The binder covers a stretch of bacterial benzoylsuccinyl-CoA thiolase where several strands lie side by side, bordered by loops rich in proline and aromatic residues. It is a helical minibinder of 70 residues. All structures and outcomes described here are computed predictions, and none has been tested by experiment.

Target sequence: MSEQRVPAVPGLFTEEGGARVLGNRCTGCNTPYFPKAAACHNPRCAESKMEDAAFGGKGVIWSYSVADFAPPPPHKFDKPFKPYAIGVVDLECGLRLVGQMVDAPEAVKVGAPVELVIDTLYHEDDKAFTSWKFKLV

Starting binder sequence: GPKFYFSFIEYLIFLNEIKDFAIELIREMKKEGASDEEIKKRLKELYKFYEEYYGYGFFDNMFDKLISEV

In silico complex, binder last:
Amino acid sequence: MSEQRVPAVPGLFTEEGGARVLGNRCTGCNTPYFPKAAACHNPRCAESKMEDAAFGGKGVIWSYSVADFAPPPPHKFDKPFKPYAIGVVDLECGLRLVGQMVDAPEAVKVGAPVELVIDTLYHEDDKAFTSWKFKLV
Amino acid sequence: GPKFYFSFIEYLIFLNEIKDFAIELIREMKKEGASDEEIKKRLKELYKFYEEYYGYGFFDNMFDKLISEV
């Protein structure tokens, strides 16, 4: 039987029908948010009606940073620790989203095309705990 | 303030919130006439706990680009 995949935090992303994060957007100015915002933060928009939205697909790396050392407890990570990149990605859908890169830090550069995927953060009790990530196209 | 109480996934969520809060802070400080250097200093002070966690300079590129963009 395959290893069970479990969202590391439920309710923030989905794989069914394609990898997506679950956020919202302002119905007045169409500004997207993840995590969900209680109200629109656009100072040029007076309307605060928010509707649920899912965001995924392709994007480009706008900025990134590298984590060079293992985080302290209670952080969970597969051993041995490997440095990883955190990307800030402009998705084609308009959401700027922060997430871990699948790819090794040495391969990551600003402007590189990526796609949103759901991938394993760590394993525990024969389960793979998943999160949104970005993968170089 | 908080120390070592967040799981890794909670830090991923907070990274997205830091991006949004930084934009709001930058807008407010620019409205008040602050320089880019003053804004950067303020951002790094507010998020120094996360830099201790991820490494010094971890947010520098994002903050510099946000300050320039906003």

In the starting model, the binder's first helix runs from the target's Val9 and Trp132, past Val98, to His41. Its second helix meets the loop carrying the target's Pro72 and His75, and its third lies along the target strand from Trp62 to Ala67. Each trial is compared with the reference, the best design up to that point, which is initially the starting binder.

Here N16F is predicted to lower binding sharply. The binder's Asn16, in the first helix, rests on the target's Phe34 and Val98 and hydrogen-bonds to the Val98 backbone. A phenyl ring cannot supply that bond, which may contribute, although the variant has no reliable placement to inspect.

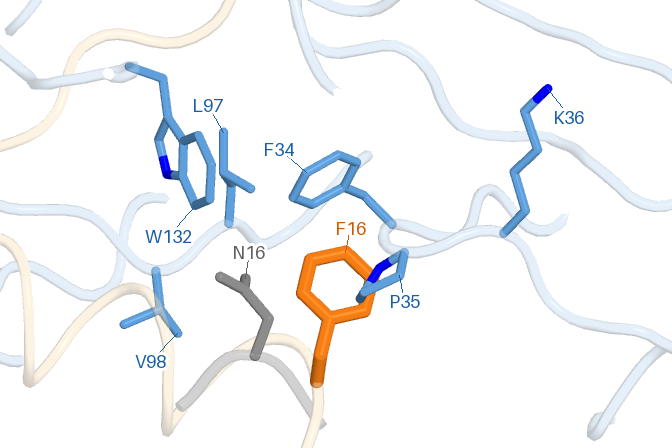
N16F, overlaid on the reference pose near the target's Phe34 and Val98, with the old side chain gray, the new one orange and target residues blue. Dashes in these pictures mark polar contacts in a single prediction; some don't hold up in repeat predictions, and the text doesn't count them.

The Y54V mutant looks, in the model, like a long step backward. The binder's Tyr54, in the second helix, only grazes the target's Phe69 and Tyr84, yet with valine the complex cannot be placed with confidence. Such light contacts do not explain the loss.

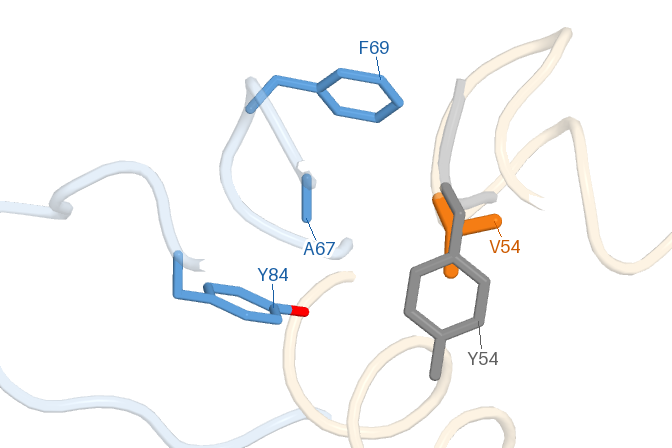
Y54V, overlaid on the reference pose beside the target's Ala67, Phe69 and Tyr84.

According to the prediction, G55S makes the binder much worse at holding the target. The binder's Gly55 sits in a loop at the edge of the target's Phe69. The serine variant finds no dependable binding position, for reasons the contacts leave open.

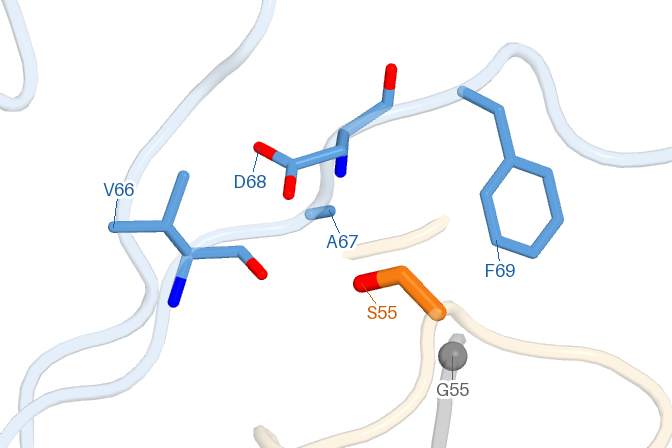
G55S, overlaid on the reference pose near the target's Asp68 and Phe69.

The E52Q+F58T+N61M variant's predicted grip is far looser than before, and its placement is uncertain. The binder's Glu52 has no lasting contact, but its Phe58 covers the target's Ser65, Val66, Ala67 and Ile86, and its Asn61 hydrogen-bonds to the target's Ser63. Lost packing and lost polar pairing are both plausible causes.

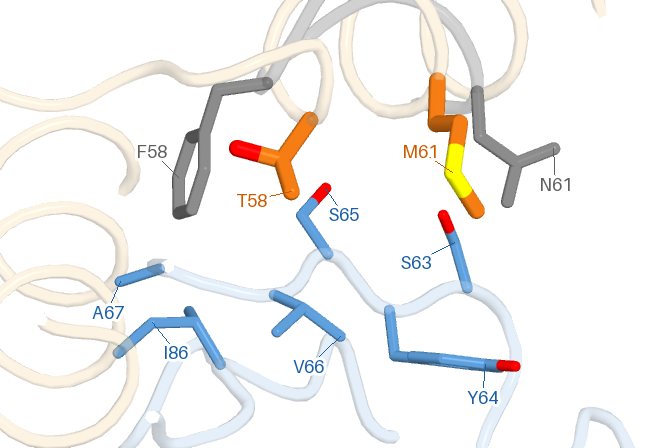
F58T+N61M, overlaid on the reference pose along the target's Ser63 to Ala67 and Ile86.

In this binder, F6K+I9V+K19L boosts predicted binding. Position 6 still skims the target's Pro74 and His75. The smaller binder Val9 keeps the target's Val9 and Trp132 but releases Ala8 and Ser131. The binder's Leu19 gives up lysine's hydrogen bond to the target's Arg96 backbone while still packing on Arg96 and Val98. Elsewhere, binder Ile13 gains target Phe34 and Pro35, and binder Asp20 bonds to target His41. The helix may sit better, but no single change can take the credit. All three enter the reference.

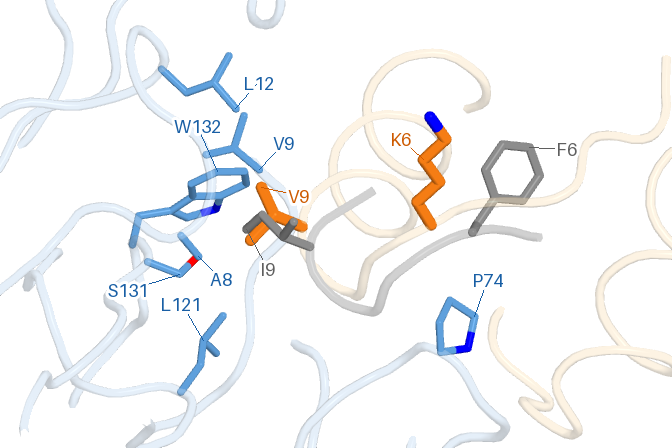
I9V+F6K, with the target's Val9, Pro74 and Trp132.

Here S7A keeps predicted binding steady and is not retained. This binder loop residue barely reaches the target's His75 as either serine or alanine, so its hydroxyl appears dispensable.

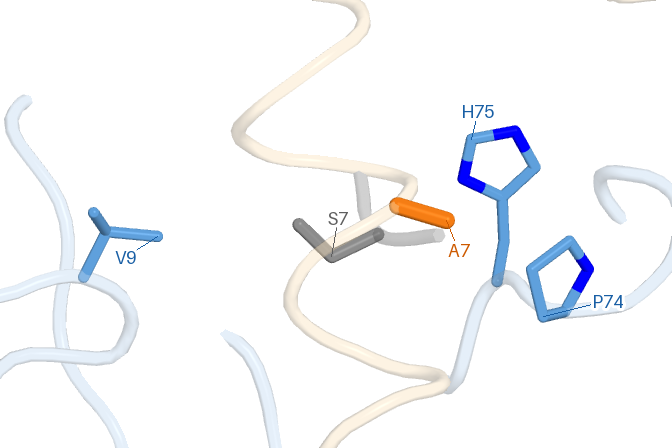
S7A beside the target's Val9, Pro74 and His75.

The I13T mutant looks about even in the model. The binder's Ile13 touches the target's Leu12, Phe34, Pro35 and Trp132, whereas the smaller, more polar threonine keeps only Pro35. The thinner packing has no evident cost, but isoleucine stays.

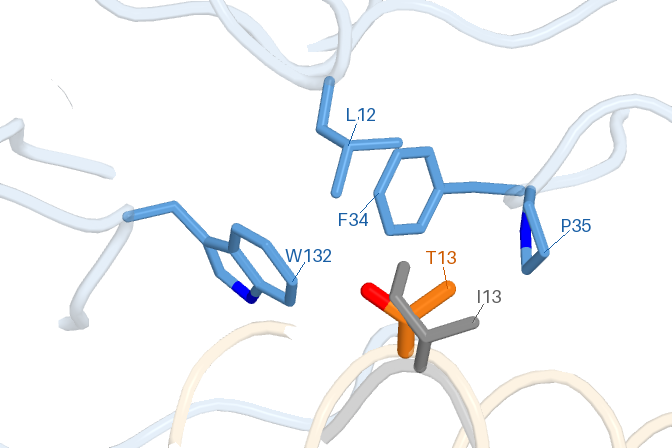
I13T among the target's Leu12, Phe34, Pro35 and Trp132.

According to the prediction, N16W makes the binder no better or worse at holding the target. Tryptophan stays on the target's Val98, exchanges Phe34 for Pro35, and hydrogen-bonds to the backbone of Arg96 instead of Val98. Unlike phenylalanine, tried in the earlier reference, it has a ring NH to donate, which may explain its acceptance. Asparagine is kept.

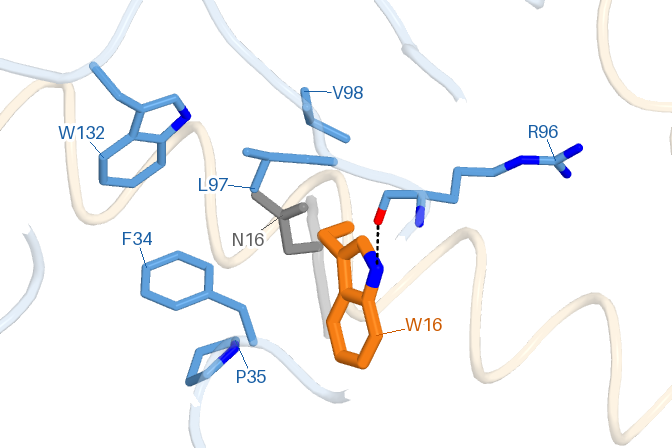
N16W with the target's Pro35, Arg96 and Val98.

The V9F+Y56M+K65V variant's computed grip is much looser, with no trustworthy arrangement of the complex. Phenylalanine may crowd the target's Val9 and Trp132, and valine cannot reproduce the hydrogen bond from the binder's Lys65 to the target's Trp62 backbone. The binder's Tyr56 has no stable contact to lose. The three effects cannot be separated.

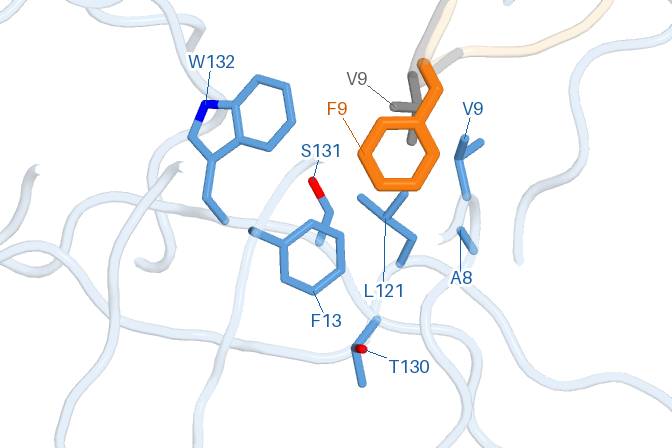
V9F near the target's Val9, Leu121 and Trp132.

In this binder, F8R+Y56W+K65I greatly reduces predicted binding. Replacing the binder's Phe8 with arginine keeps contact with the target's Tyr84, Gln100 and Leu121 and adds a bond to Gln100, but loses Ile86 and the backbone bond to His75. Binder Trp56 merely brushes target Ile86, and binder Ile65 touches target Trp62 without hydrogen-bonding. A charge in largely nonpolar surroundings and the missing bonds may each contribute.

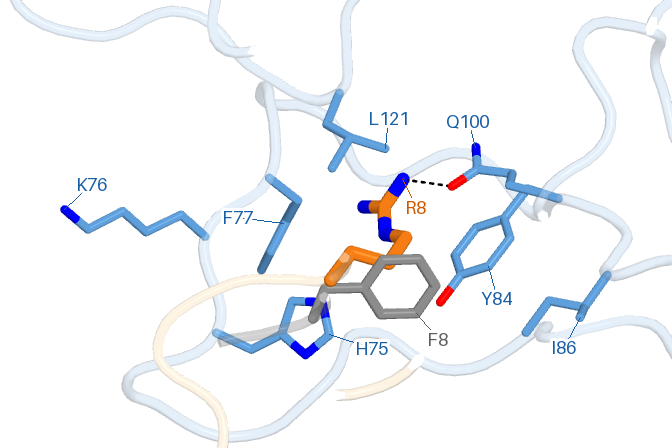
F8R among the target's His75, Tyr84, Gln100 and Leu121.

Here G55R leaves predicted binding unchanged and is set aside. Arginine reaches from the binder's loop to lie against the target's Phe69. Glycine is therefore not indispensable in this reference, and side-chain size alone seems unable to explain the earlier serine result.

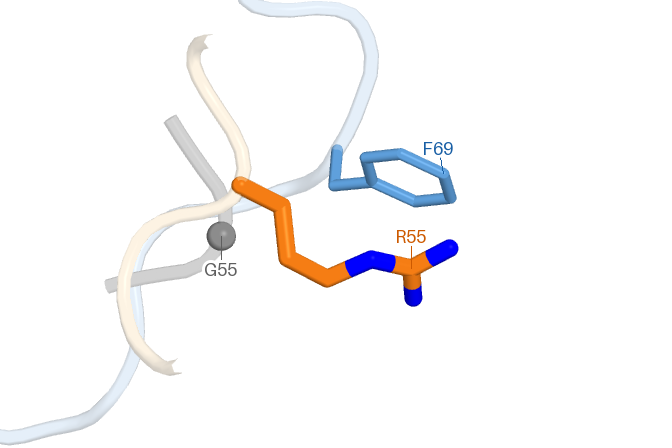
G55R beside the target's Phe69.

The F58M mutant looks like an improvement in the model. At this position in the binder's third helix, methionine preserves the backbone hydrogen bond to the target's Ser65 and the packing on Ser65 and Ile86, while trading Val88 for Ala67. A flexible nonpolar chain may follow the strand surface better than a rigid ring. Met58 joins the reference.

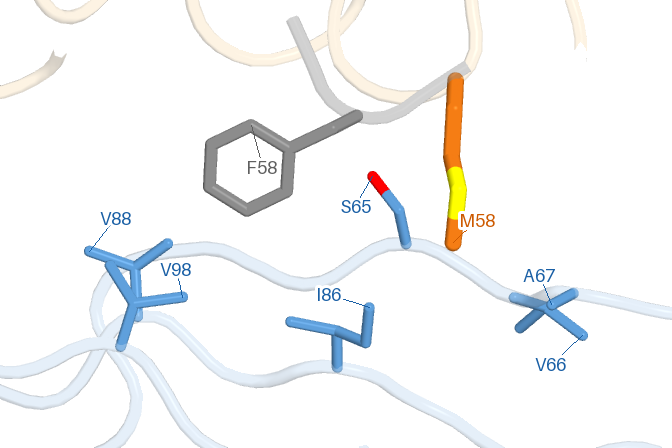
F58M with the target's Ser65, Ala67, Ile86 and Val88.

According to the prediction, Y5D+N16L+L66W makes the binder far worse at holding the target. Binder Asp5 loses a faint contact with target Pro74. Binder Leu16 packs on target Leu97 and Val98 but forfeits Phe34 and the backbone bond. Binder Trp66 stays on target Trp62 and bonds to Ser63, while binder Met58 no longer packs on target Ser65. With both helices affected, the cause is unresolved.

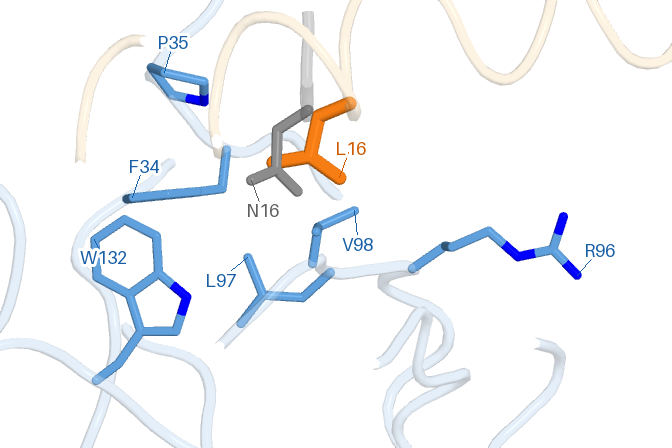
N16L near the target's Phe34, Leu97 and Val98.

The N16E variant's predicted grip is looser than before. Glutamate still hydrogen-bonds to the target's Val98 backbone but shifts from Phe34 to Leu97, and the binder's Glu17 and Leu19 lose their hold on the target's Pro35 and Arg96. A backbone bond alone seems insufficient, perhaps because a negative charge is costly to bury here.

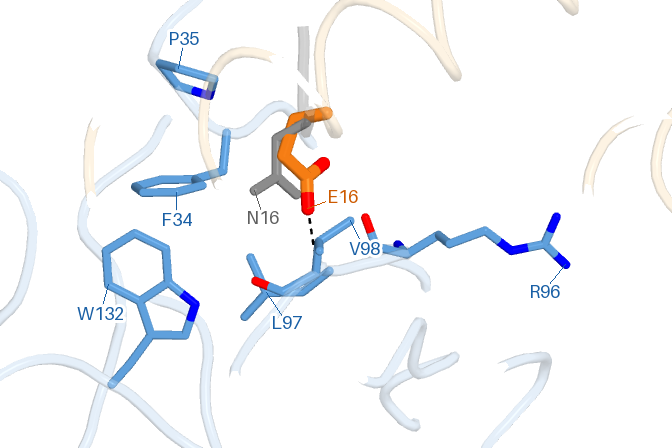
N16E near the target's Phe34, Leu97 and Val98.

In this binder, K65Q strongly reduces predicted binding. Glutamine still lies on the target's Trp62, but its hydrogen bond goes to Ser63 instead of the Trp62 backbone. Lysine's reach and positive charge may both matter, consistent with the poor results for the combinations containing valine or isoleucine here.

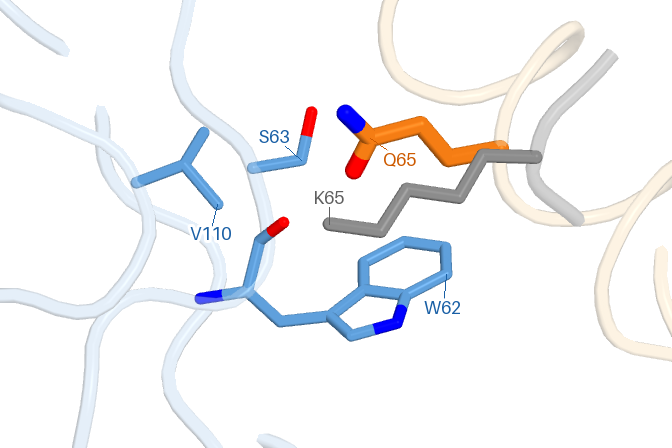
K65Q with the target's Trp62, Ser63 and Val110.

Here L19Q+E24F+E69V lowers predicted binding substantially. Binder Gln19 gains a bond to the target's Arg96 backbone, and binder Phe24 loses a slight contact with target His41. Replacing the binder's Glu69 with valine removes a salt bridge to target Arg96, along with a hydrogen bond and most packing on Trp62. That is the most conspicuous loss, though it is not tested alone.

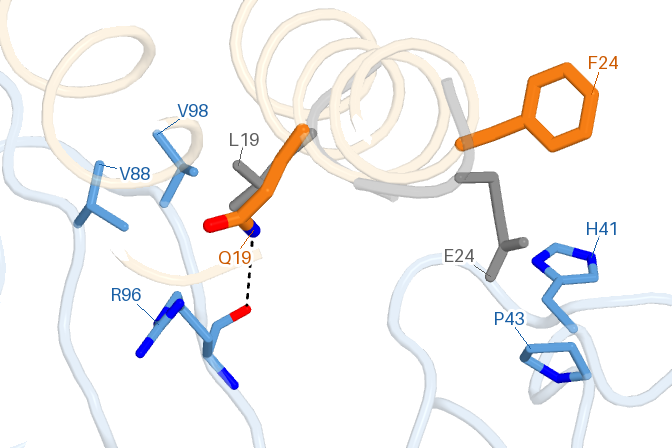
L19Q+E24F near the target's His41, Arg96 and Val98.

The L15E mutant looks like a step backward in the model. The binder's Leu15 rests on the target's Ile86 and Val98, while glutamate keeps only Val98. Although binder Tyr11 now reaches target Ile86, a carboxylate is probably a poor partner for this nonpolar patch.

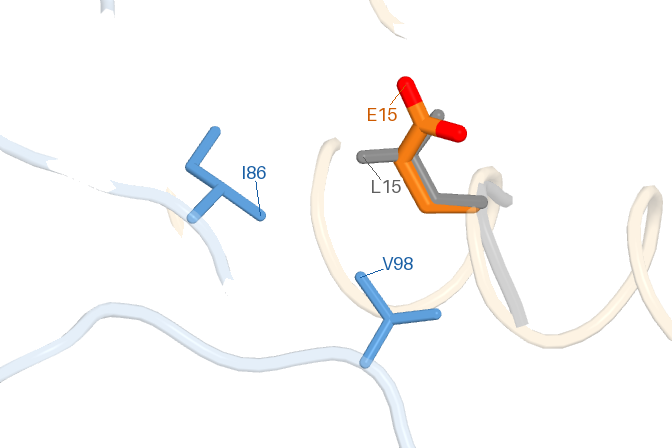
L15E beside the target's Ile86 and Val98.

According to the prediction, Y5I+N16Y+M58Q makes the binder worse at holding the target. Binder Ile5 stays peripheral. Binder Tyr16 lies on target Phe34 and Pro35 but abandons Val98, and the polar binder Gln58 loses methionine's packing and backbone bond, only skimming target Ser65 and Val66. Either of these two losses could account for the decline.

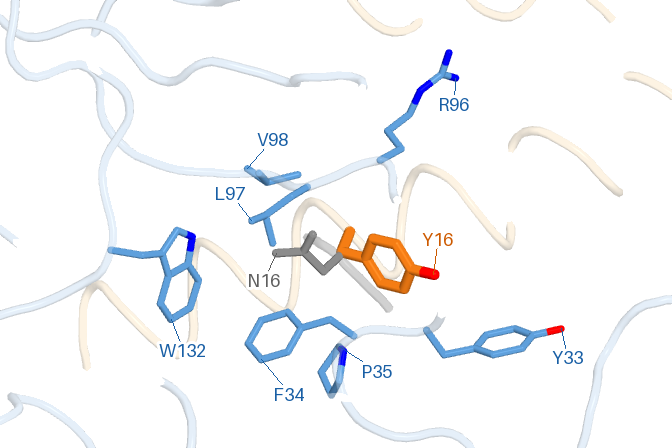
N16Y near the target's Phe34, Pro35 and Val98.

The Y5P variant's predicted grip is tighter than before. The binder's Tyr5 grazes the target's Pro74, and proline touches His75 just as lightly, so direct contacts do not explain the gain. Proline may restrain the loop leading into the first helix. The change is carried forward.

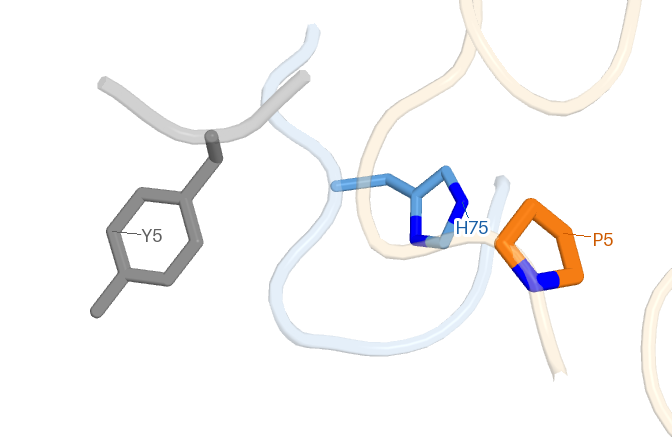
Y5P near the target's His75, with the earlier binder overlaid on the new pose.

The best design overall carries Y5P+F6K+I9V+K19L+F58M. It is predicted to bind far better than the starting binder, and its interface is modelled with confidence.

Final binder sequence: GPKFPKSFVEYLIFLNEILDFAIELIREMKKEGASDEEIKKRLKELYKFYEEYYGYGMFDNMFDKLISEV

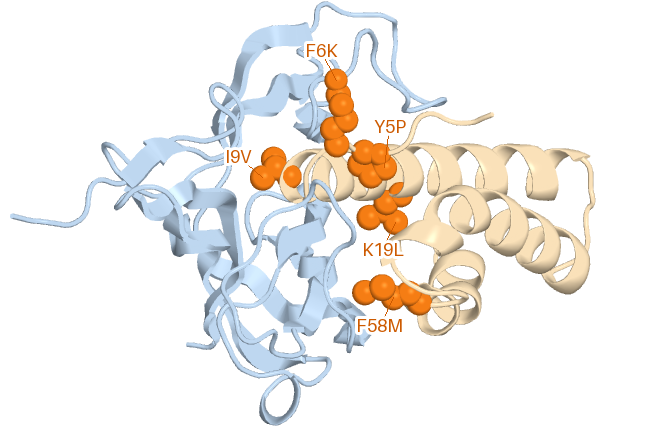
The whole final complex, with the target pale blue, the binder pale orange and side chains that differ from the start as orange spheres.

The predictions favor a binder with a nonpolar face held in place by polar contacts. In the first helix, binder Phe8 lies on target Tyr84, Gln100 and Leu121, binder Val9 on target Trp132, and binder Leu15 on target Ile86 and Val98. Position 16 does best with a neutral hydrogen-bond donor able to reach the target backbone, either asparagine or tryptophan. In the third helix, flexible, nonpolar Met58 suits the target's Ser65, Ala67 and Ile86, while binder Lys65 bonds to the target's Trp62 backbone and binder Glu69 pairs with target Arg96. Away from the central strands, the predictions favor proline at binder position 5 and tyrosine at 54, which in the final model packs against the target's Phe69, Pro71, Pro72 and His75.

Binder positions 7 and 13 tolerate the smaller residues tried, and position 55 accepts arginine. The single changes to avoid are glutamate at 15 or 16, phenylalanine at 16, valine at 54, serine at 55 and glutamine at 65. The preferences at binder positions 6, 8, 9, 19 and 69 are less certain, since these were changed only in combination.